The target is the BRCT domain of DNA ligase from Mycoplasma capricolum subsp. capricolum.

Target sequence: NSDSIIANKTFVITGTLTRPREEFKTLIENNAGKISGSISKQTDYLLAGNNVGSKLEKAKKLGVIIIDEQQFFDLLKSEKG

Starting nanobody, numbered sequentially along the chain: QVQLQQSGGGLVQAGGSLRLSCAASGRFISGADMGWFRQAPGKEREFVGGIEAIYGRLTYADSVRGRFTISRDDAKATVYLQMNSLKPEDTAVYYCATSYVLREELGIEYFEIWGQGTQVTVSS

Co-folded model of the target and the binder:
């Protein structure tokens, strides 16, 4: 897990996902990632489901990369190069 | 908001080399798809090459393959285009581009954030 590209990366989850948020939280934490309830300059990724509201624009303002569920799983399969 | 600042470029004799730089504000570049495009006078902007974020896959247009190299320095939030064996037909304004949304695609229509452009002129 510490070899994952998401190790030490901070995620904010927003909107409606196809799986319970706890599954994503567990996957992130098992790969040494972190979860925050609010977007800040320290946030690396916004994992966006449906109906994301105002967090999308905040992510853009702060330079936070927006990913969907498929991109999240692609990140999980990747290792630091 | 993410901004791309380009540097490098200029006038160079055919056969010469130039290195273009594209720096992103903040720490954005390490997680983003990046593309290089160019536009010669009277022509449409065309793809030169790019790097996909997740797997680091590099893609080059046939016209530059073997002469141009893209690299990325995540610590400096900077992407480079090393241009070797330059030809007069490489004369163009070069642009770097990225997107807020990760797509693992390098088509021009997927890019939302563009650098200001830098002129490269190759004399014969």

All structures and binding outcomes here are computed predictions, not measurements.

The first variant combines I54G, V101S and L102I. The binder's Ile54, in CDR2, rests against target Asp74 and Leu75. In CDR3, Val101 touches target Ile66, while Leu102 lies against target Ile65, Ile67 and Gln71 and shares a backbone hydrogen bond with Ile66. Predicted affinity is far lower than that of the starting design, which remains the baseline. No reliable bound structure emerges. Glycine and serine both remove nonpolar surface, a plausible cost, but we cannot separate the three mutations.

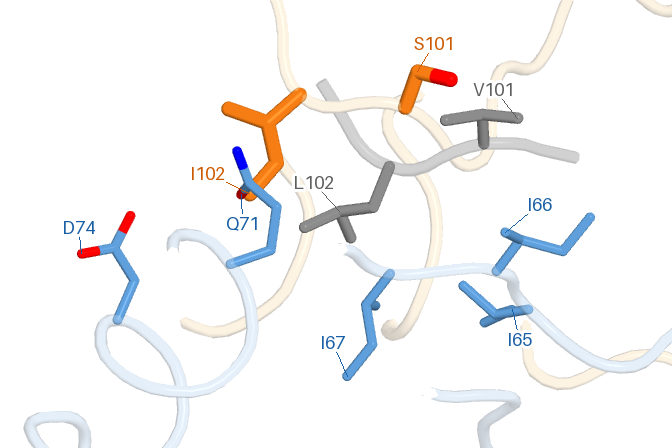
L102I and V101S, overlaid on the earlier pose near target Ile65, Ile66 and Ile67, with old side chains gray, new ones orange and target residues blue. Only one of the repeated predictions is pictured each time, with dashes for its possible hydrogen bonds; the discussion ignores those that don't recur across predictions.

E112D shortens a CDR3 glutamate that only grazes target Lys60. In predicted binding, the advantage goes to the baseline, so Glu112 stays. The variant's placement is uncertain. Aspartate keeps the charge but is one methylene shorter, so it may reach the lysine less easily.

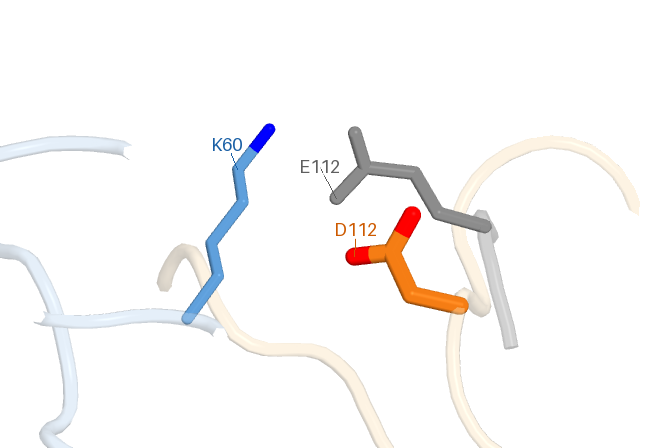
E112D beside target Lys60.

Next come G31R and G56N. Gly31, in CDR1, makes glancing contact with target Tyr45 and Ile65, and Gly56, in CDR2, has no consistent partner. For this variant, the modelled interface binds far better, and both mutations enter the baseline. Arg31 lies against target Asp44 and Tyr45 and forms a salt bridge with the aspartate, while Asn56 still has no partner. Arginine, with a positive tip for the acid and a long stem for the ring, is the likelier contributor, though it is not tested alone.

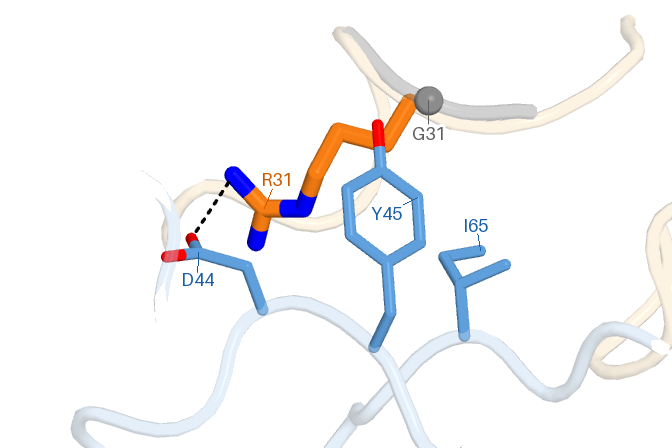
G31R with target Asp44, Tyr45 and Ile65.

Let's talk about R27H, I54N and L102F. Arg27, in CDR1, forms a salt bridge with target Asp44 and a hydrogen bond to the backbone of target Lys41. The binder's Ile54 touches target Gln71, Asp74 and Leu75, and its Leu102 engages target Ile66 and Ile67. Together the mutations badly hurt predicted binding and are dropped. There is no dependable structure to inspect, but histidine is shorter than arginine and mostly neutral, and asparagine is a poor partner for a leucine. Either could matter, as could the phenylalanine.

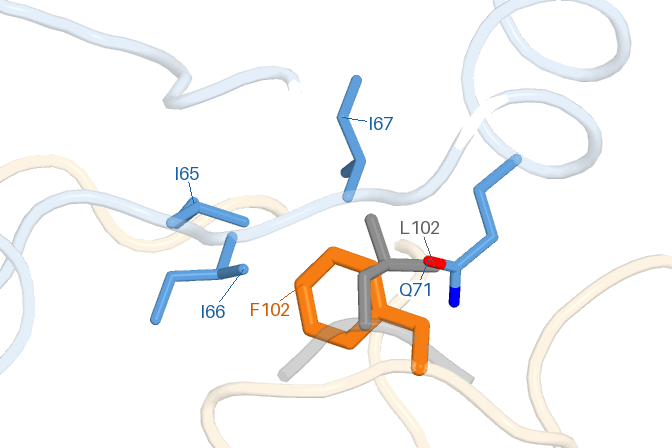
L102F near target Ile65, Ile66, Ile67 and Gln71.

Y100H changes a CDR3 tyrosine that leans on target Lys60 and pairs its backbone with that of target Ile66. With this mutation in place, the binder is predicted to bind about as before, and the baseline keeps Tyr100. His100 preserves both interactions. The backbone bond uses no side-chain atoms, and a smaller ring apparently serves well enough against the lysine.

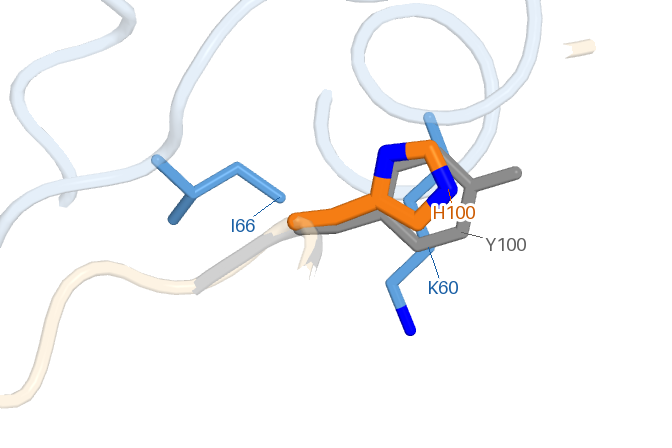
Y100H with target Lys60 and Ile66.

Now take L102Y alone. The binder's Leu102 touches target Ile67 and has a backbone hydrogen bond with target Ile66. The variant's computed affinity is far below the baseline's, and it is set aside. It cannot be placed reliably, so contacts do not explain why tyrosine fares poorly here.

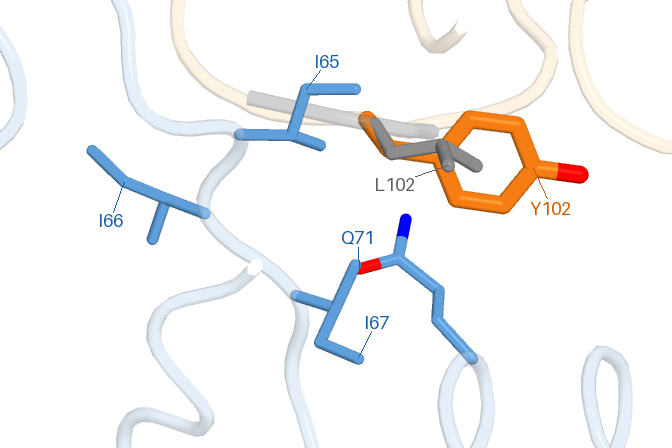
L102Y near target Ile65, Ile66, Ile67 and Gln71.

F28R, R31T and I54F come together. In CDR1, Phe28 covers target Gly63 and Ile65, and Arg31 meets target Asp44 and Tyr45. The binder's Ile54 touches target Gln71, Asp74 and Leu75. In predicted binding, the baseline wins by a wide margin and stays. No clear binding mode appears. Losing a nonpolar ring and a salt bridge could each be costly, and the bulkier Phe54 may fit poorly.

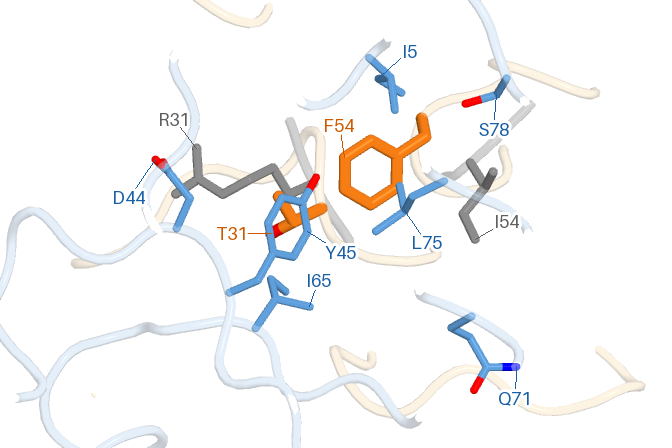
I54F and R31T, overlaid on the earlier pose near target Asp44, Tyr45, Gln71 and Leu75.

V101T, R103N and E104Y alter one stretch of CDR3. Val101 sits against target Ile66, while the binder's Arg103 and Glu104 merely brush target Gln71. The modelled interface binds better, and this variant becomes the baseline.

Tyr104 lies against target Gln71 and Asp74 and hydrogen-bonds to the aspartate, whereas the new Thr101 and Asn103 make only light contact. The binder's Arg31 now reaches target Lys9, and its Leu102 reaches target Leu75. In exchange, its Ile54 leaves that leucine, its Leu102 loses the backbone bond to target Ile66, and its Glu112 loses a salt bridge to target Lys60. Replacing an acid near target Asp74 with a hydrogen-bond donor plausibly helps, but the three mutations share the result.

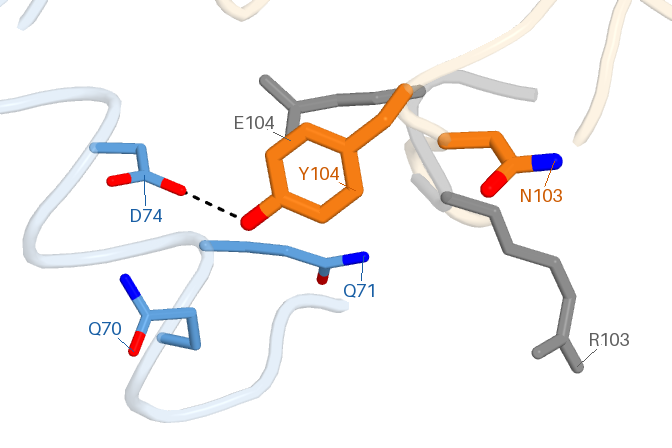
E104Y and R103N with target Gln70, Gln71 and Asp74.

Let's consider L102Y on this baseline. Leu102 now touches target Ile65, Ile67 and Leu75, and its backbone hydrogen-bonds to target Gln71. The mutation helps predicted binding and is carried forward. Tyr102 keeps those contacts and extends to target Tyr45. In CDR2, Ile54 regains target Leu75 and Tyr55 hydrogen-bonds to target Asp74, although the binder's Tyr104 no longer rests against that aspartate. The same mutation was strongly disfavored earlier, so the neighboring changes probably let the loop accommodate the ring.

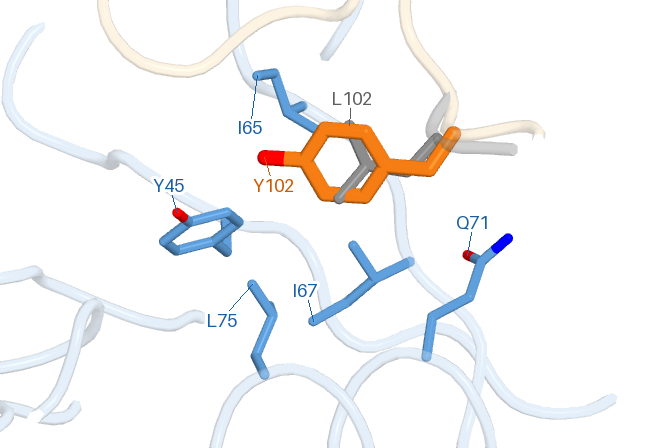
L102Y with target Tyr45, Ile65, Ile67, Gln71 and Leu75.

Next are R27K, Y55F and Y100I. The binder's Arg27 bonds to target Asp44 and the backbone of Lys41 and Gln42. Its Tyr55 meets target Asp74 and Ser78, and its Tyr100 hydrogen-bonds to the target backbone at Lys60 and Ile66. With these mutations, the binder is expected to hold much more loosely, so none is kept. The bound geometry is unresolved, but each mutation removes hydrogen-bonding atoms that were in use, a likely cost.

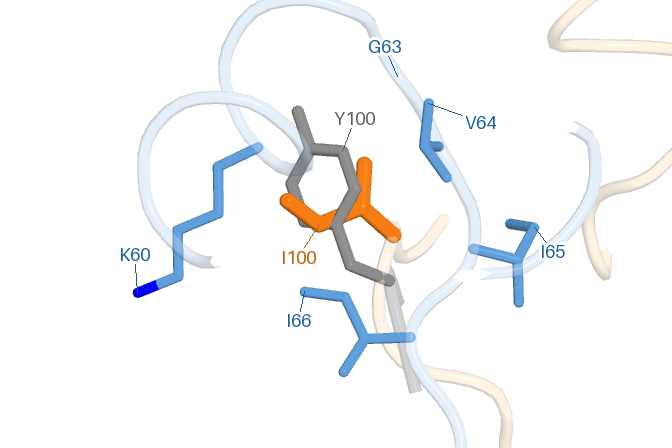
Y100I near target Lys60, Val64 and Ile66.

T101I and Y102L change adjacent binder residues. Thr101 skims target Ile66, and Tyr102 spans target Tyr45, Ile65, Ile67 and Leu75. Predicted affinity is far lower than the baseline's, and the pair is rejected. Ile101 sits more closely against target Ile66 and the binder's Tyr104 gains contacts, but Leu102 misses target Tyr45 and Leu75, and the binder's Tyr55 lets go of target Asp74 and Ser78. This suggests that Tyr102 also helps position CDR2.

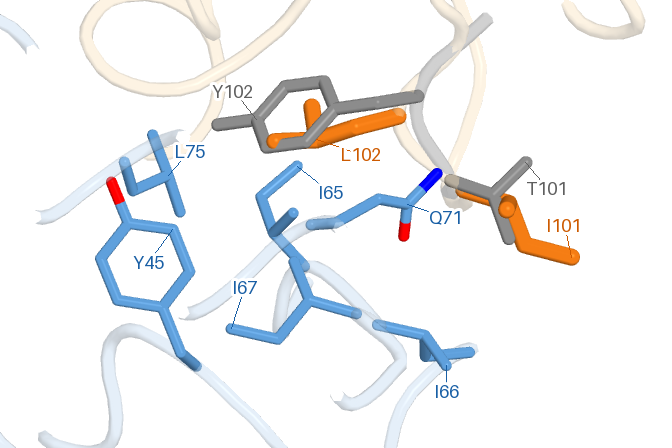
Y102L and T101I with target Tyr45, Ile65, Ile66, Ile67 and Leu75.

Now take R31P and I54V. The binder's Arg31 touches target Lys9, Tyr45 and Ile65 and bonds to both the side chain and backbone of Asp44. Its Ile54 lies along the target from Gln71 to Ser78. The predicted advantage goes heavily to the baseline, which stands. With no trustworthy structure, we can only infer why: proline cannot form the salt bridge and constrains the loop, while valine offers less nonpolar surface.

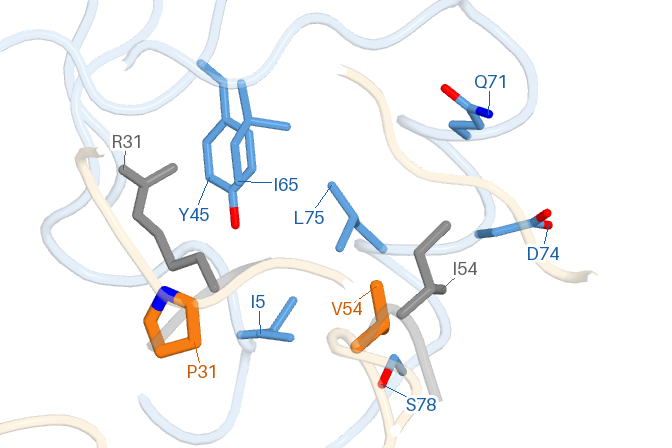
I54V and R31P, overlaid on the earlier pose near target Tyr45, Ile65, Asp74 and Leu75.

Y102N puts a small amide in place of the binder's ring against target Tyr45, Ile65, Ile67 and Leu75. The modelled interface binds far worse, so Tyr102 stays. Asn102 hydrogen-bonds to the backbone of target Ile66, but the binder shifts. Its Arg31 loses the bond to the backbone of target Asp44, and its Tyr55 leaves target Ser78. A new hydrogen bond apparently cannot replace coverage of this hydrophobic patch.

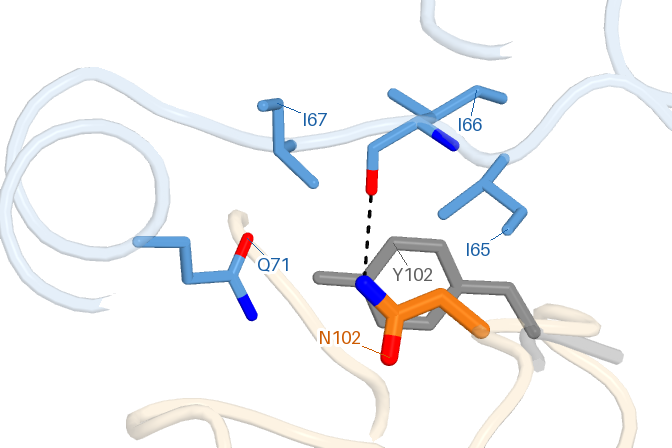
Y102N near target Ile65, Ile66 and Ile67, with the old binder overlaid on the new pose.

Let's turn to Y55F and T101R. The binder's Tyr55 hydrogen-bonds to target Asp74 and touches Ser78, while its Thr101 grazes target Ile66. The pair greatly hurts predicted binding and is discarded. No settled complex results. Phenylalanine lacks the hydroxyl for the aspartate, and arginine brings bulk and charge beside an isoleucine, so either may be responsible.

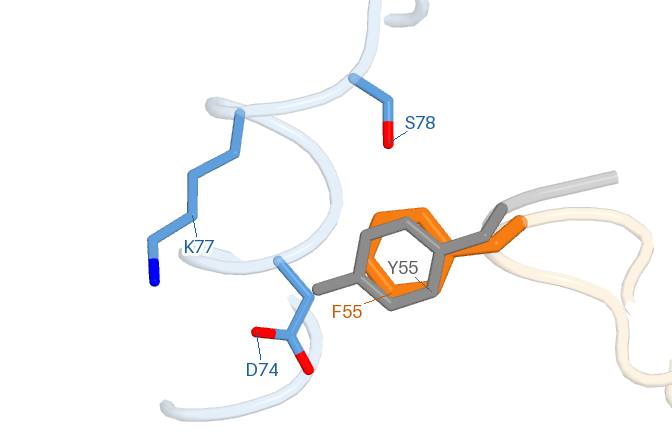
Y55F near target Asp74, Lys77 and Ser78.

Y100L and T101S change the CDR3 segment beside target Ile66, where Tyr100 also leans on target Lys60 and bonds to its backbone. Once they are made, the binder is predicted to bind far more loosely, and the baseline is retained. The variant's position is unclear. Since histidine was tolerated at position 100 earlier, losing a flat ring may matter, though serine could contribute too.

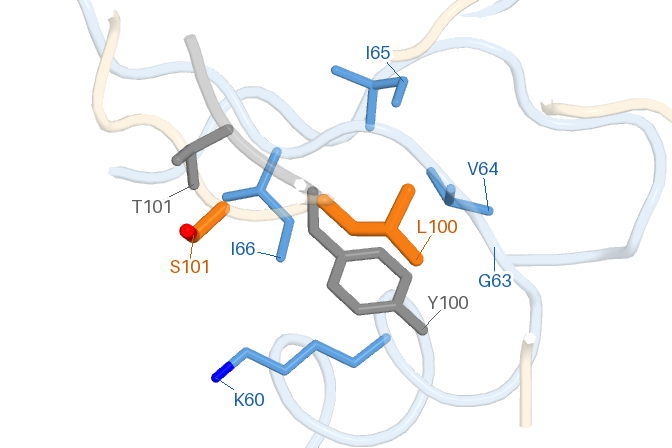
Y100L and T101S near target Lys60, Ile65 and Ile66.

Another variant carries R27L, F28L and E112R. The binder's Arg27 and Glu112 form salt bridges with target Asp44 and Lys60 respectively, and its Phe28 covers target Gly63 and Ile65. Computed affinity falls far below the baseline's, and nothing is kept. No convincing arrangement emerges, but neither salt bridge can survive these substitutions, and Arg112 may repel the lysine.

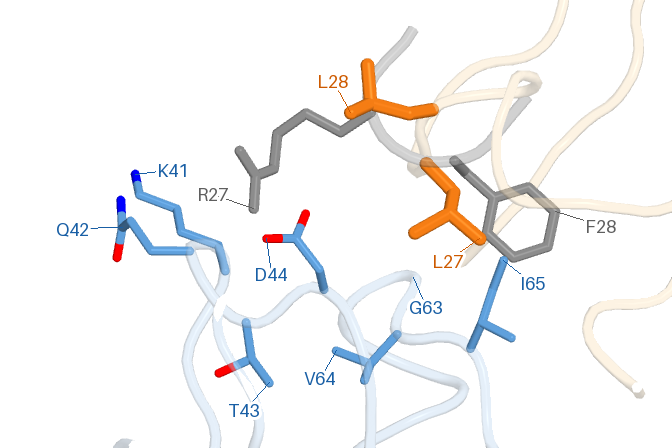
R27L and F28L, overlaid on the earlier pose near target Gln42, Asp44, Gly63 and Ile65.

Y100W and Y104N replace two CDR3 tyrosines, the first engaging target Lys60 and Ile66 and the second hydrogen-bonding to target Asp74. Predicted binding strongly favors the baseline, which stays. The variant yields no reliable contacts. Tryptophan may be too bulky, or asparagine too short to reach the aspartate.

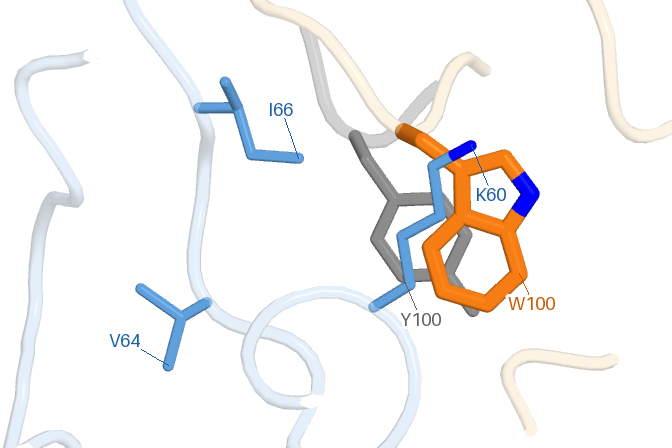
Y100W near target Lys60, Val64 and Ile66.

Y55L and Y104N change the binder tyrosines that hydrogen-bond to target Asp74. For this variant, the modelled interface binds far worse, and both tyrosines remain. Its placement is doubtful, but leaving the aspartate without those hydroxyl partners is a reasonable explanation.

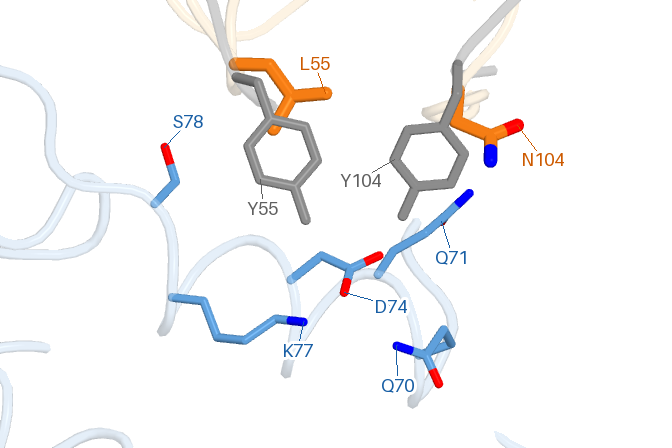
Y55L and Y104N, overlaid on the earlier pose near target Gln71, Asp74 and Ser78.

The best design overall carries G31R, G56N, V101T, L102Y, R103N and E104Y. It is predicted to bind far better than the starting nanobody, with a confidently modelled interface.

Its sequence: QVQLQQSGGGLVQAGGSLRLSCAASGRFISRADMGWFRQAPGKEREFVGGIEAIYNRLTYADSVRGRFTISRDDAKATVYLQMNSLKPEDTAVYYCATSYTYNYELGIEYFEIWGQGTQVTVSS

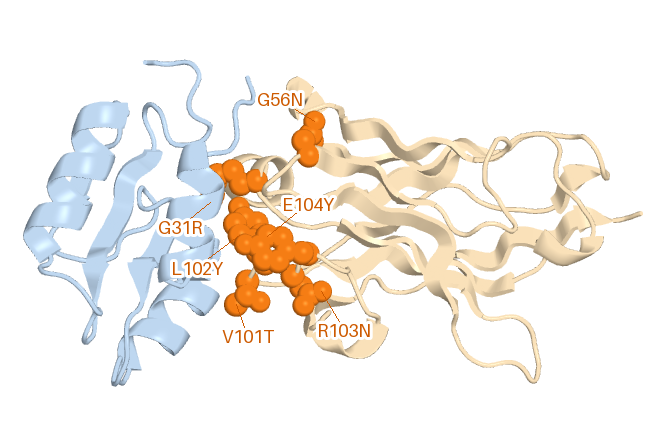
The whole final complex, with the target pale blue, the binder pale orange and side chains that differ from the start as orange spheres.

What does this target want from a binder? At the center, the predictions favor a tyrosine at binder position 102, covering target Tyr45, Ile65, Ile67 and Leu75. Single mutations support it over leucine and asparagine, but its advantage over leucine appears only with the binder's Thr101, Asn103 and Tyr104 around it.

Around that patch, the predictions favor complementary charge with enough reach: arginines at binder positions 27 and 31 for target Asp44, and glutamate rather than aspartate at 112 for target Lys60. They also favor tyrosines at binder positions 55 and 104 to hydrogen-bond with target Asp74, Phe28 over target Gly63 and Ile65, and Ile54 against the target helix bearing Gln71, Asp74 and Leu75. Binder position 100 suits a moderately sized ring beside target Lys60, with its backbone paired to target Ile66. Most of these preferences come from combined mutations and are individually less certain.

The predictions argue against removing the CDR1 arginines, stripping the hydroxyls that face target Asp74, and putting small or strongly polar side chains where the binder covers the target's hydrophobic patch.